# Nanobody edits against a DUF4430 domain-containing protein

A phenylalanine on a helix stood out at the site examined here, on a DUF4430 domain-containing protein from the spider group Entelegynae. Around it lay strands and loops with a mix of hydrophobic and polar side chains. All structures and outcomes below were computed by a model, and none was measured experimentally.

Target sequence: MRVQYSLNIGDEKDIVHTIFLRVPGNITVFEVMQLAQDADAKYKFQGKKMREQLLIYDIAGITNDFEDGKFWLLYVGKDAESMRYTNESPDKIALQDGTHIVMWYKKAHI

Starting nanobody: EVQLVESGGGVVQPGGSLRLSCVASRINFNILLMAWYRQTPGNQRDWLATIDFFGSTKYADSVKGRFTVSRDNAKNTVYLQMNSLRPEDTALYYCRDTVGDYWGQGTLVTVSS

Folding the sequences together gives this model.
């Protein structure tokens, strides 16, 4: 199964990193994130599990910032036009062949 | 898709208190960034308070010290405790998933002598 995983940093995508992975079937977004960080330290992340739900709060040393209202947000889709924000736990999102995963560090209005 | 339902609005005298509830359905509530807003007729929605995934809070100056936002992740609920209510607090109160931009339908609070 082929997946694309990108880090978008900044509201205007000031920095974009992309990794292409060939992964086993029946894996989740979280497992792709684990494979990516094992392949390239740029994708290193930190998460916290809260009552069966997983929050990713740091990627590449960039941490969620409540004071500035900047957060790592998860988008999933098959292409650029189909990308949709999701607040589902990454360990519960199943993937299809050709899925695009984006973690986007951007301003969420608080 | 998130569905948000506010409740607890009503009529109260100045100086009184109300507790609003916002129940989130269908979703991973523990990772939601939740906020309260209010709106009077003909005006924009005003931000009041925000609570993050870990329970950290922020308040608008107009309500700081009188309103308290809290969350109960076991009940998928966010609360707004409103104390020392004033006639100018009369409004339609909304909860919001700030990232997904989902809003509830609102609950009416009337502060009247």
């Amino acid at each position: 199964m082929r997946v694309q995983y990108s880090l978008n940093i900044g509201d205007e995508k000031d920095i974009v990193h992309t990794i292409f992975l060939r992964v086993p079937g029946n894996i989740t977004v979280f497992e792709v994130m684990q494979l990516a960080q094992d392949a390239d330290a740029k994708y290193k992340f930190q998460g916290k599990k809260m009552r069966e739900q997983l929050l990713i709060y740091d990627i590449a040393g960039i941490t969620n910032d409540f004071e500035d209202g900047k957060f790592w947000l998860l988008y999933v889709g098959k292409d650029a036009e189909s990308m949709r924000y999701t607040n589902e736990s990454p360990d519960k999102i199943a993937l299809q062949d050709g899925t695009h995963i984006v973690m986007w560090y951007k301003k969420a209005h608080i | 898709e998130v569905q948000l339902v506010e409740s607890g609005g009503g009529v109260v005298q100045p100086g009184g208190s109300l507790r609003l509830s916002c129940v989130a359905s269908r979703i991973n509530f523990n990772i939601l960034l939740m906020a309260w807003y209010r709106q009077t007729p003909g005006n924009q929605r005003d931000w009041l308070a925000t609570i993050d995934f870990f329970g950290s809070t922020k308040y608008a100056d107009s309500v700081k010290g009188r309103f308290t936002v809290s969350r109960d992740n076991a009940k998928n609920t966010v609360y707004l405790q409103m104390n020392s209510l004033r006639p100018e607090d009369t409004a339609l109160y909304y909860c919001r998933d700030t990232v997904g931009d989902y809003w509830g339908q609102g609950t009416l609070v009337t502060v009247s002598s």

Residues are numbered sequentially along each chain, without an antibody numbering scheme. Every edit was made in the nanobody, and each design was compared with the parent sequence, meaning the best one up to that point.

## Design 1: p.Leu33Phe and p.Lys58Asp

The starting nanobody had no reliable pose, so neither Leu33 in CDR1 nor Lys58 in CDR2 had known partners. With a ring at one position and a reversed charge at the other, the modelled interaction got weaker. The placement remained uncertain, leaving no contacts to explain why.

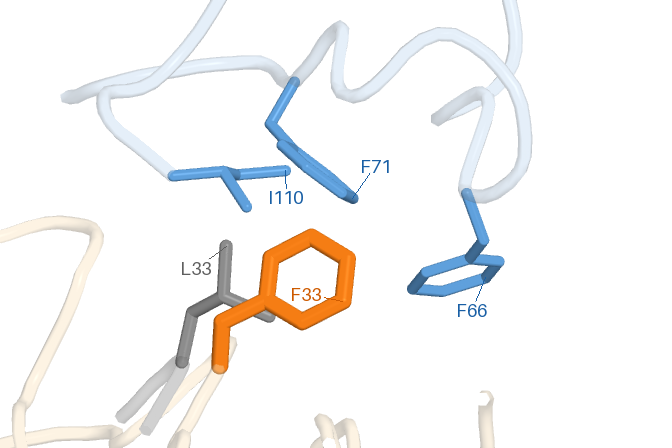
Nanobody edit p.Leu33Phe near target Phe66, Phe71 and Ile110, with the old side chain gray, the new one orange and target residues blue. The close-ups each come from a single predicted structure, whose polar contacts are dashed; a bond that most other predictions lack is treated as absent in the text.

## Design 2: p.Phe29His and p.Phe53Val

Phe29 in CDR1 and Phe53 in CDR2 likewise had no established contacts. Replacing them strengthened the modelled interaction, and this became the parent sequence. In the pose that emerged, His29 hydrogen-bonded to target Asn87 and, through a backbone bond, to Gln53, while Val53 rested against target Met50. A polar ring may have suited those amides, although either edit could have driven the gain.

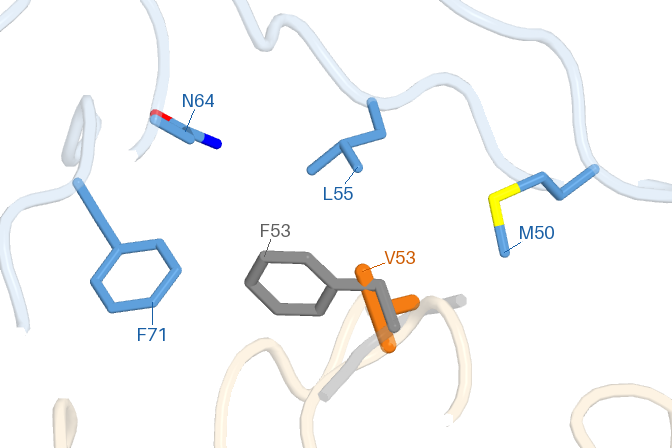
p.Phe53Val with target Met50, Leu55, Asn64 and Phe71.

## Design 3: p.Asn28Gly and p.Phe54Arg

Asn28 in CDR1 hydrogen-bonded to target Glu88 and Ser89 and touched Lys92, while Phe54 in CDR2 lay against target Met50 and Leu55. The modelled interaction weakened, and the pose became unreliable. Glycine may have loosened the loop, or arginine may have brought an unwelcome charge to a hydrophobic patch.

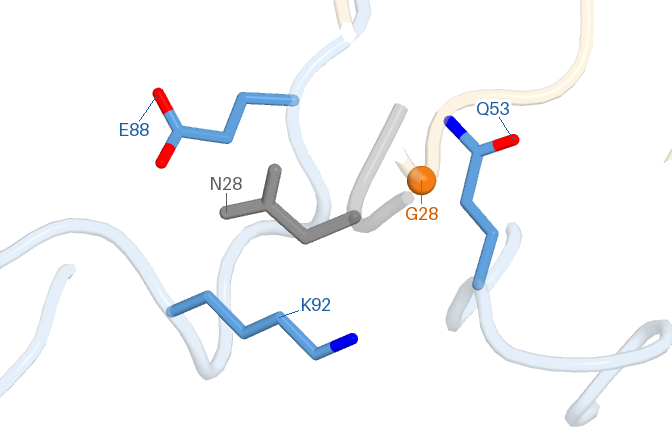
p.Asn28Gly with target Gln53, Glu88 and Lys92.

## Design 4: p.Ile31Pro and p.Ser56Ala

Ile31 in CDR1 grazed target Asn87, and Ser56 in CDR2 sat against target Phe66. The pair gave a stronger modelled interaction and was carried forward. Both new residues kept the same partners. Nanobody Leu32 reached target Phe71, though CDR1 lost some backbone hydrogen bonds. Proline perhaps stiffened that loop, and alanine may have suited the aromatic ring better than a hydroxyl did.

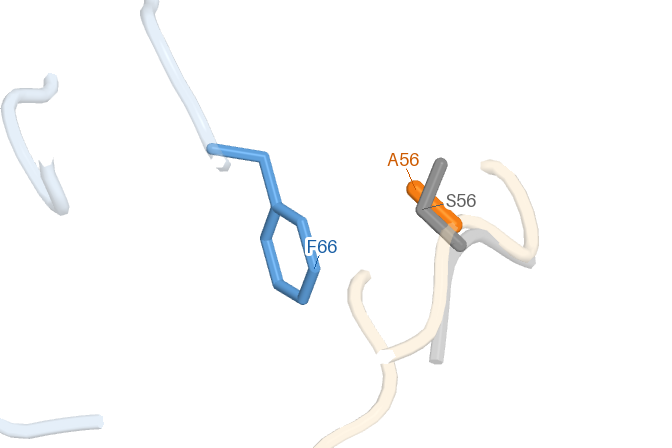
p.Ser56Ala beside target Phe66.

## Design 5: p.Gly100Ile

Gly100 in CDR3 made only glancing contact with target Tyr85. With isoleucine there, the modelled interaction grew stronger, and the edit joined the parent sequence. Ile100 packed against the tyrosine, probably supplying hydrophobic surface that glycine lacked. Elsewhere, nanobody Phe54 gained target Tyr57, while Lys58 lost a hydrogen bond to the target's Glu67 backbone.

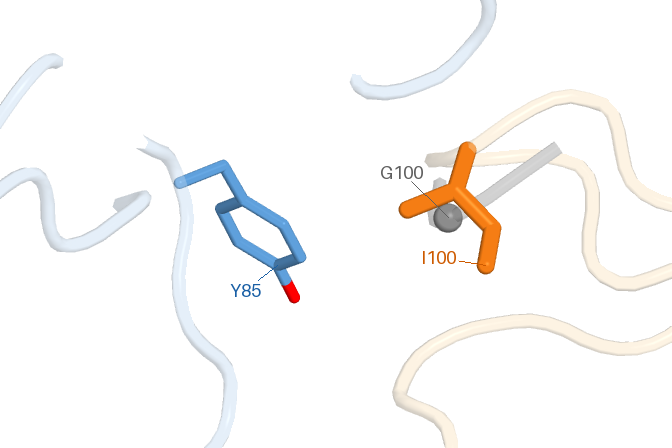
p.Gly100Ile beside target Tyr85.

## Design 6: p.Leu33Tyr and p.Arg96Asn

Leu33 nestled against target Phe66, Phe71 and Ala108, and Arg96 in CDR3 brushed target Ile110. The result was a weaker modelled interaction. Tyr33 kept target Phe71, reached Leu55 and hydrogen-bonded to Asn64, while Asn96 bonded to target His109. However, the pose shifted and nanobody His29 lost packing, suggesting that tyrosine may have been too bulky.

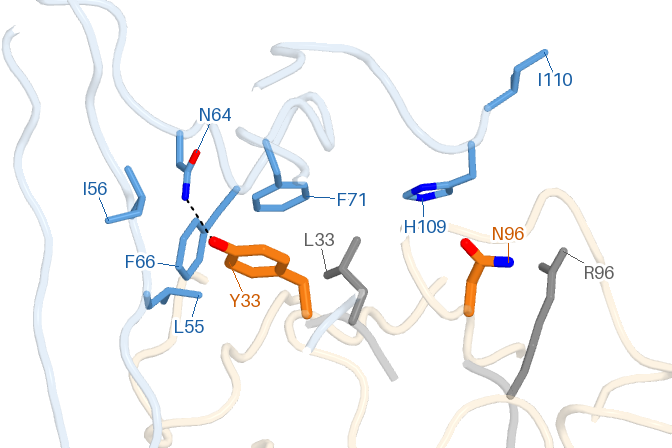
p.Leu33Tyr and p.Arg96Asn with target Leu55, Asn64, Phe66, Phe71, His109 and Ile110.

## Design 7: p.Phe54Leu and p.Val99Pro

Phe54 covered target Lys48, Met50, Leu55 and Tyr57, and Val99 in CDR3 leaned on target Tyr85. The modelled interaction was essentially unchanged, so the parent sequence stayed. Leu54 gave up target Tyr57, while Pro99 added target Leu73. Either both nonpolar replacements were tolerated or their effects cancelled.

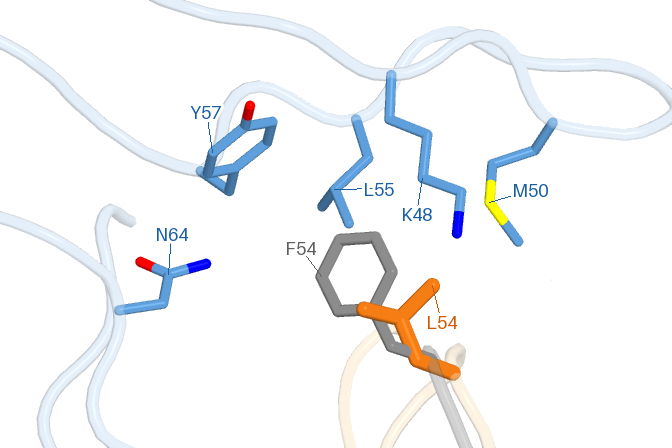
p.Phe54Leu with target Lys48, Met50, Leu55 and Tyr57.

## Design 8: p.Asn30Thr and p.Leu33Val

Asn30 in CDR1 made backbone hydrogen bonds to target Gln53 and Asn87, and Leu33 touched target Phe66, Phe71 and Ala108. This time the modelled interaction was much weaker. Thr30 preserved those bonds and added another to Gln53, but Val33 retained only Phe71. Valine's shorter reach seemed the likelier cause, though it was not tested alone.

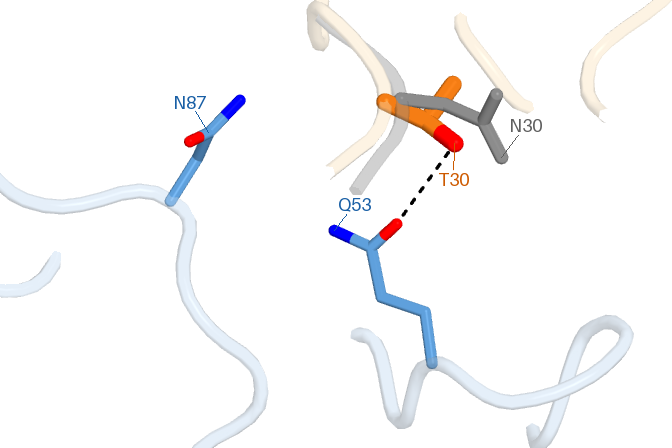
p.Asn30Thr with target Gln53 and Asn87.

## Design 9: p.Asp52Asn and p.Thr98His

Asp52 in CDR2 lay against target Phe66 and Phe71, while Thr98 in CDR3 skimmed target Ala108 and His109. The modelled interaction weakened sharply. No dependable pose remained, and the earlier contacts did not reveal whether the lost charge or the added ring was responsible.

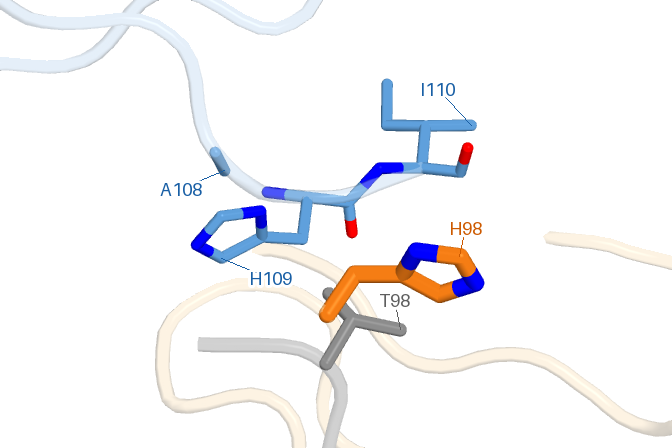
p.Thr98His with target Ala108, His109 and Ile110.

## Design 10: p.His29Tyr

His29 fitted among target Gln53, Asn87 and Glu88. This edit alone made the modelled interaction far weaker. Tyr29 held only Asn87, and nanobody Asn30 lost its backbone bond to target Gln53. The larger ring probably fitted this polar corner poorly and disturbed its neighbor.

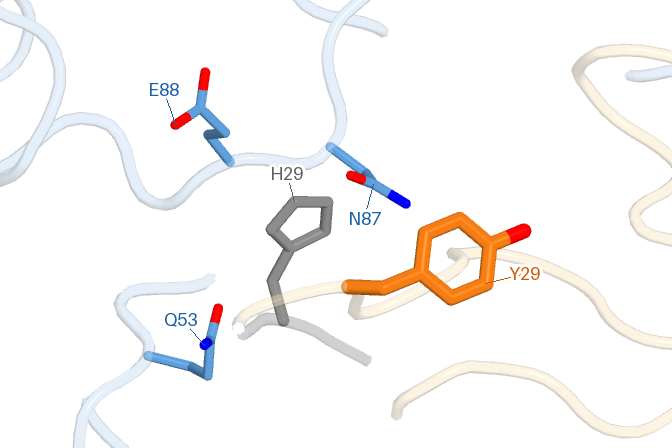
p.His29Tyr with target Gln53, Asn87 and Glu88.

## Design 11: p.Leu33Gly and p.Val99Leu

Leu33 contacted target Phe66, Phe71 and Ala108, and Val99 contacted target Tyr85. A much weaker modelled interaction followed, with no trustworthy pose. Glycine presumably left a gap beside the target's phenylalanines, although the differently branched Leu99 could also have contributed.

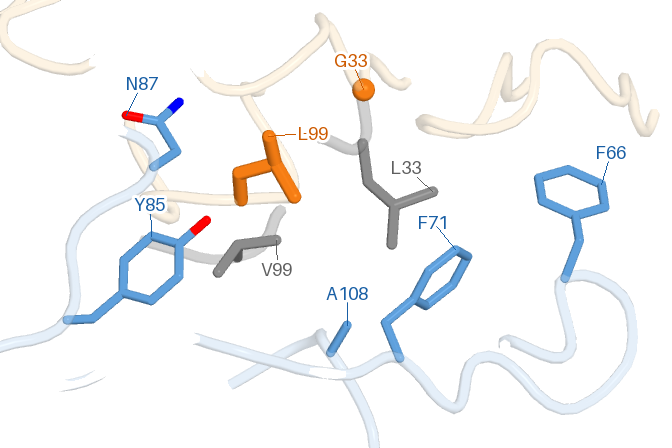
p.Leu33Gly and p.Val99Leu, overlaid on the parent sequence's pose, with target Phe66, Phe71, Tyr85 and Ala108.

## Design 12: p.His29Tyr and p.Thr98Ala

His29 again began against target Gln53, Asn87 and Glu88, with Thr98 at the edge of target Ala108 and His109. The modelled interaction came out weaker. Ala98 formed a backbone-to-backbone hydrogen bond with target His109, but Tyr29 scarcely reached Asn87, and nanobody Asn30 again lost its bond to Gln53. The smaller drop than in design 10 suggested partial compensation by alanine.

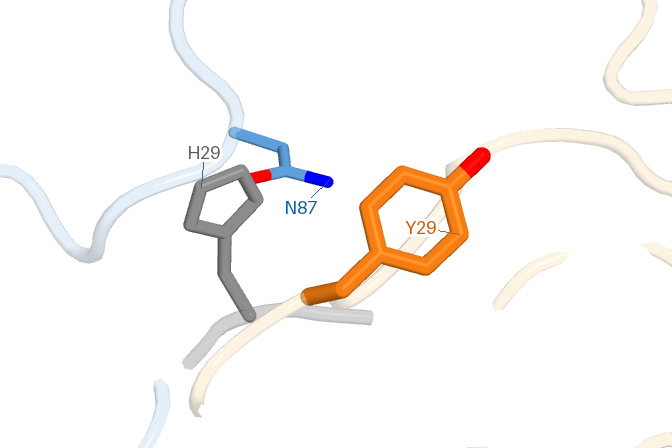
p.His29Tyr near target Asn87, with the parent nanobody overlaid on the new pose.

## Design 13: p.Thr98Asn and p.Asp101Met

Thr98 lightly touched target Ala108 and His109, and Asp101 in CDR3 had no lasting target partner. Together the edits greatly weakened the modelled interaction. Asn98 packed against target His109 and bonded to its backbone, while Met101 found no steady contact. These contacts did not account for the decline.

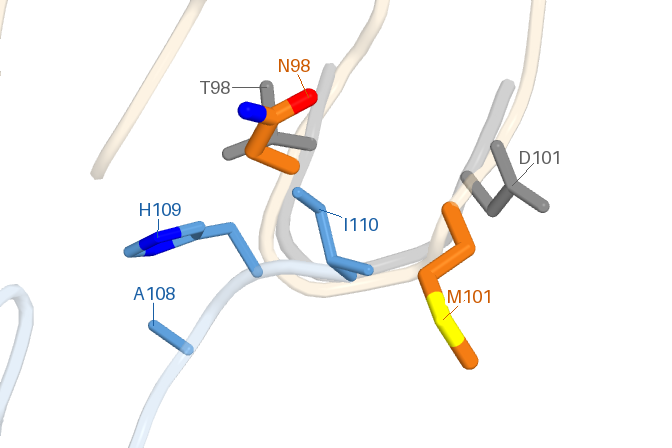
p.Thr98Asn and p.Asp101Met with target Ala108, His109 and Ile110.

## Design 14: p.Val99Arg

Val99 rested on the ring of target Tyr85. With arginine in its place, the modelled interaction became far weaker and the pose uncertain. A long, charged side chain was probably hard to accommodate where a compact, nonpolar one had been.

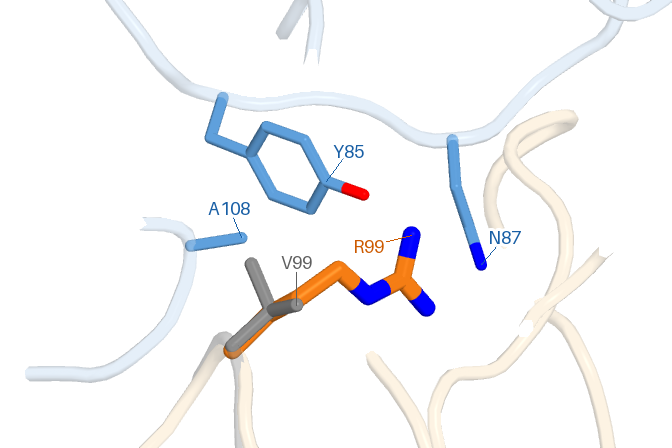
p.Val99Arg, overlaid on the parent sequence's pose, with target Tyr85, Asn87 and Ala108.

## Design 15: p.Leu32Ile and p.Val99Ile

Leu32 in CDR1 touched target Phe71, and Val99 touched target Tyr85. The modelled interaction strengthened, making this the parent sequence. Ile32 kept Phe71, while Ile99 spanned Leu73 and Tyr85, perhaps filling the space more fully. Nanobody Arg96 and Thr98 engaged target His109, and Lys58 regained its bond to target Glu67. The separate contributions remained unknown.

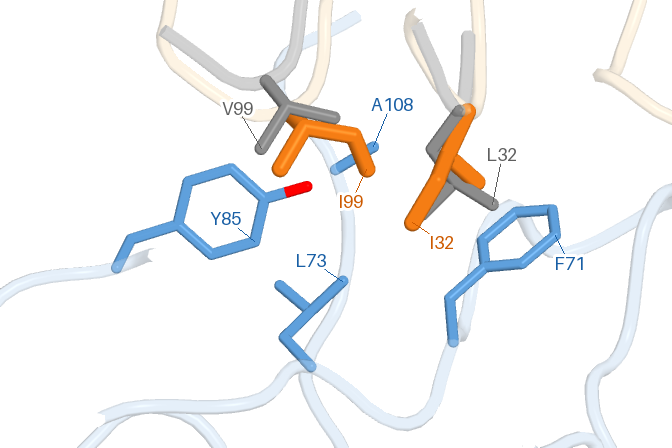
p.Leu32Ile and p.Val99Ile with target Phe71, Leu73, Tyr85 and Ala108.

## Design 16: p.Ile100Pro and p.Asp101Ala

Ile100 lay on target Tyr85, and Asp101 now lay against target His109. These edits left the modelled interaction much weaker. Pro100 still touched the tyrosine, but Ala101 and nanobody Arg96 both lost the histidine. Proline may have bent CDR3 unfavorably, or the aspartate may have helped organize it.

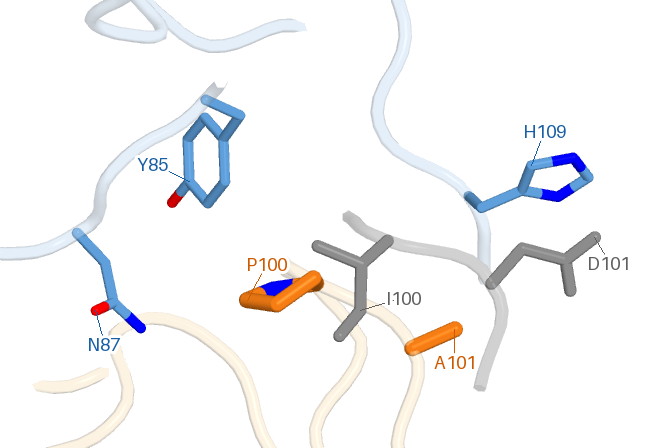
p.Ile100Pro and p.Asp101Ala with target Tyr85, Asn87 and His109.

## Design 17: p.Phe54Met and p.Arg96Gly

Phe54 spanned target Lys48, Met50 and Leu55, and Arg96 pressed against target His109. The modelled interaction fell off steeply. Met54 kept only Leu55, and Gly96 made no persistent contact. Thinner packing in both regions was a plausible reason.

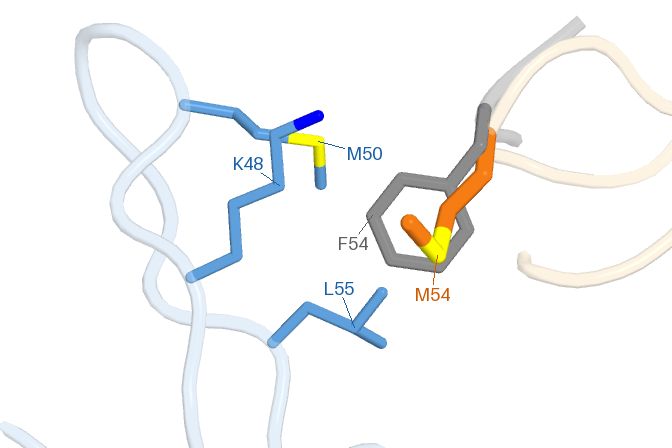
p.Phe54Met with target Lys48, Met50 and Leu55.

## Design 18: p.Thr57Asn and p.Thr98Arg

Thr57 in CDR2 grazed target Phe66, and Thr98 shared a backbone-to-backbone hydrogen bond with target His109. A stronger modelled interaction resulted, and both edits entered the parent sequence. Asn57 stayed marginal, whereas Arg98 kept the existing bond and added one from its side chain to the His109 backbone. That made arginine the likelier contributor, without isolating it.

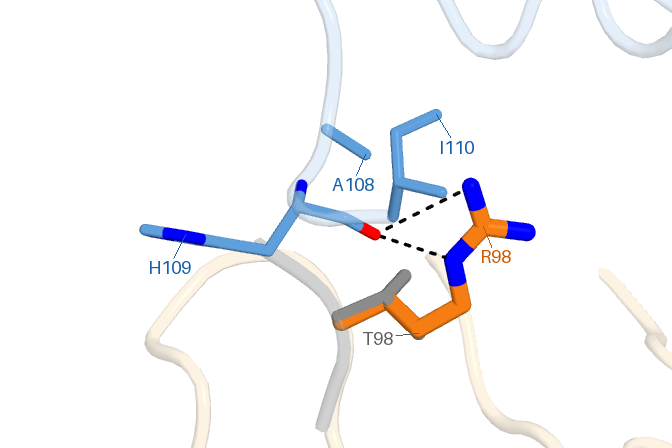
p.Thr98Arg with target Ala108, His109 and Ile110.

## Design 19: p.Arg98Thr and p.Ile99Val

Arg98 bonded to target His109 through both backbone and side chain, and Ile99 touched target Leu73 and Tyr85. Reverting both weakened the modelled interaction. Thr98 retained only the backbone bond, and Val99 kept the same partners with less bulk. Since Asn57 remained, the loss pointed to Arg98, Ile99 or both as useful.

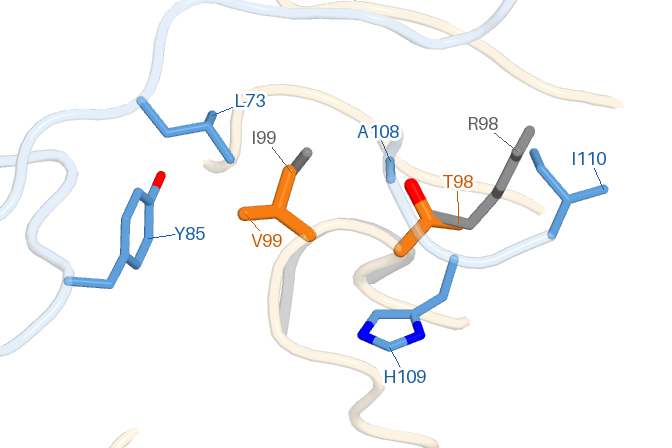
p.Arg98Thr and p.Ile99Val with target Leu73, Tyr85, Ala108, His109 and Ile110.

## What the predictions favor

Design 18 was the best overall, with a confidently modelled interface and a far stronger predicted interaction than the start. It carried p.Phe29His, p.Ile31Pro, p.Leu32Ile, p.Phe53Val, p.Ser56Ala, p.Thr57Asn, p.Thr98Arg, p.Val99Ile and p.Gly100Ile.

Final nanobody: EVQLVESGGGVVQPGGSLRLSCVASRINHNPILMAWYRQTPGNQRDWLATIDVFGANKYADSVKGRFTVSRDNAKNTVYLQMNSLRPEDTALYYCRDRIIDYWGQGTLVTVSS

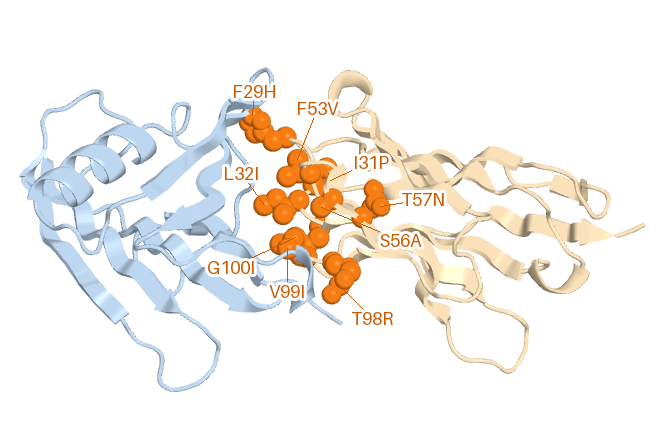
The final complex, with the target pale blue, the nanobody pale orange and side chains that differ from the start as orange spheres.

The predictions favored close, largely nonpolar packing around target Phe66 and Phe71, supplied by nanobody Ile32, Leu33 and Ala56 alongside Thr50, Asp52 and Lys58. Nanobody Val53 and Phe54 covered the patch around target Met50 and Leu55, where Leu54 also seemed tolerable. Target Leu73 and Tyr85 suited branched hydrophobic side chains, with isoleucine preferred at nanobody positions 99 and 100.

At the polar edges, the predictions favored nanobody His29 and the Asn30 backbone against target Gln53 and Asn87. Nanobody Arg96 and Arg98 bonded to the backbone of target Ile110 and His109, respectively, with Asp101 alongside.

The clearest things to avoid were tyrosine at nanobody position 29 and arginine at 99, each harmful alone in the model. Paired edits also argued, less firmly, against resizing Leu33, placing a charge at position 54, or replacing Arg96 or Asp101. An added hydrogen bond did not by itself signal improvement, since several designs gained one while their predicted interaction weakened.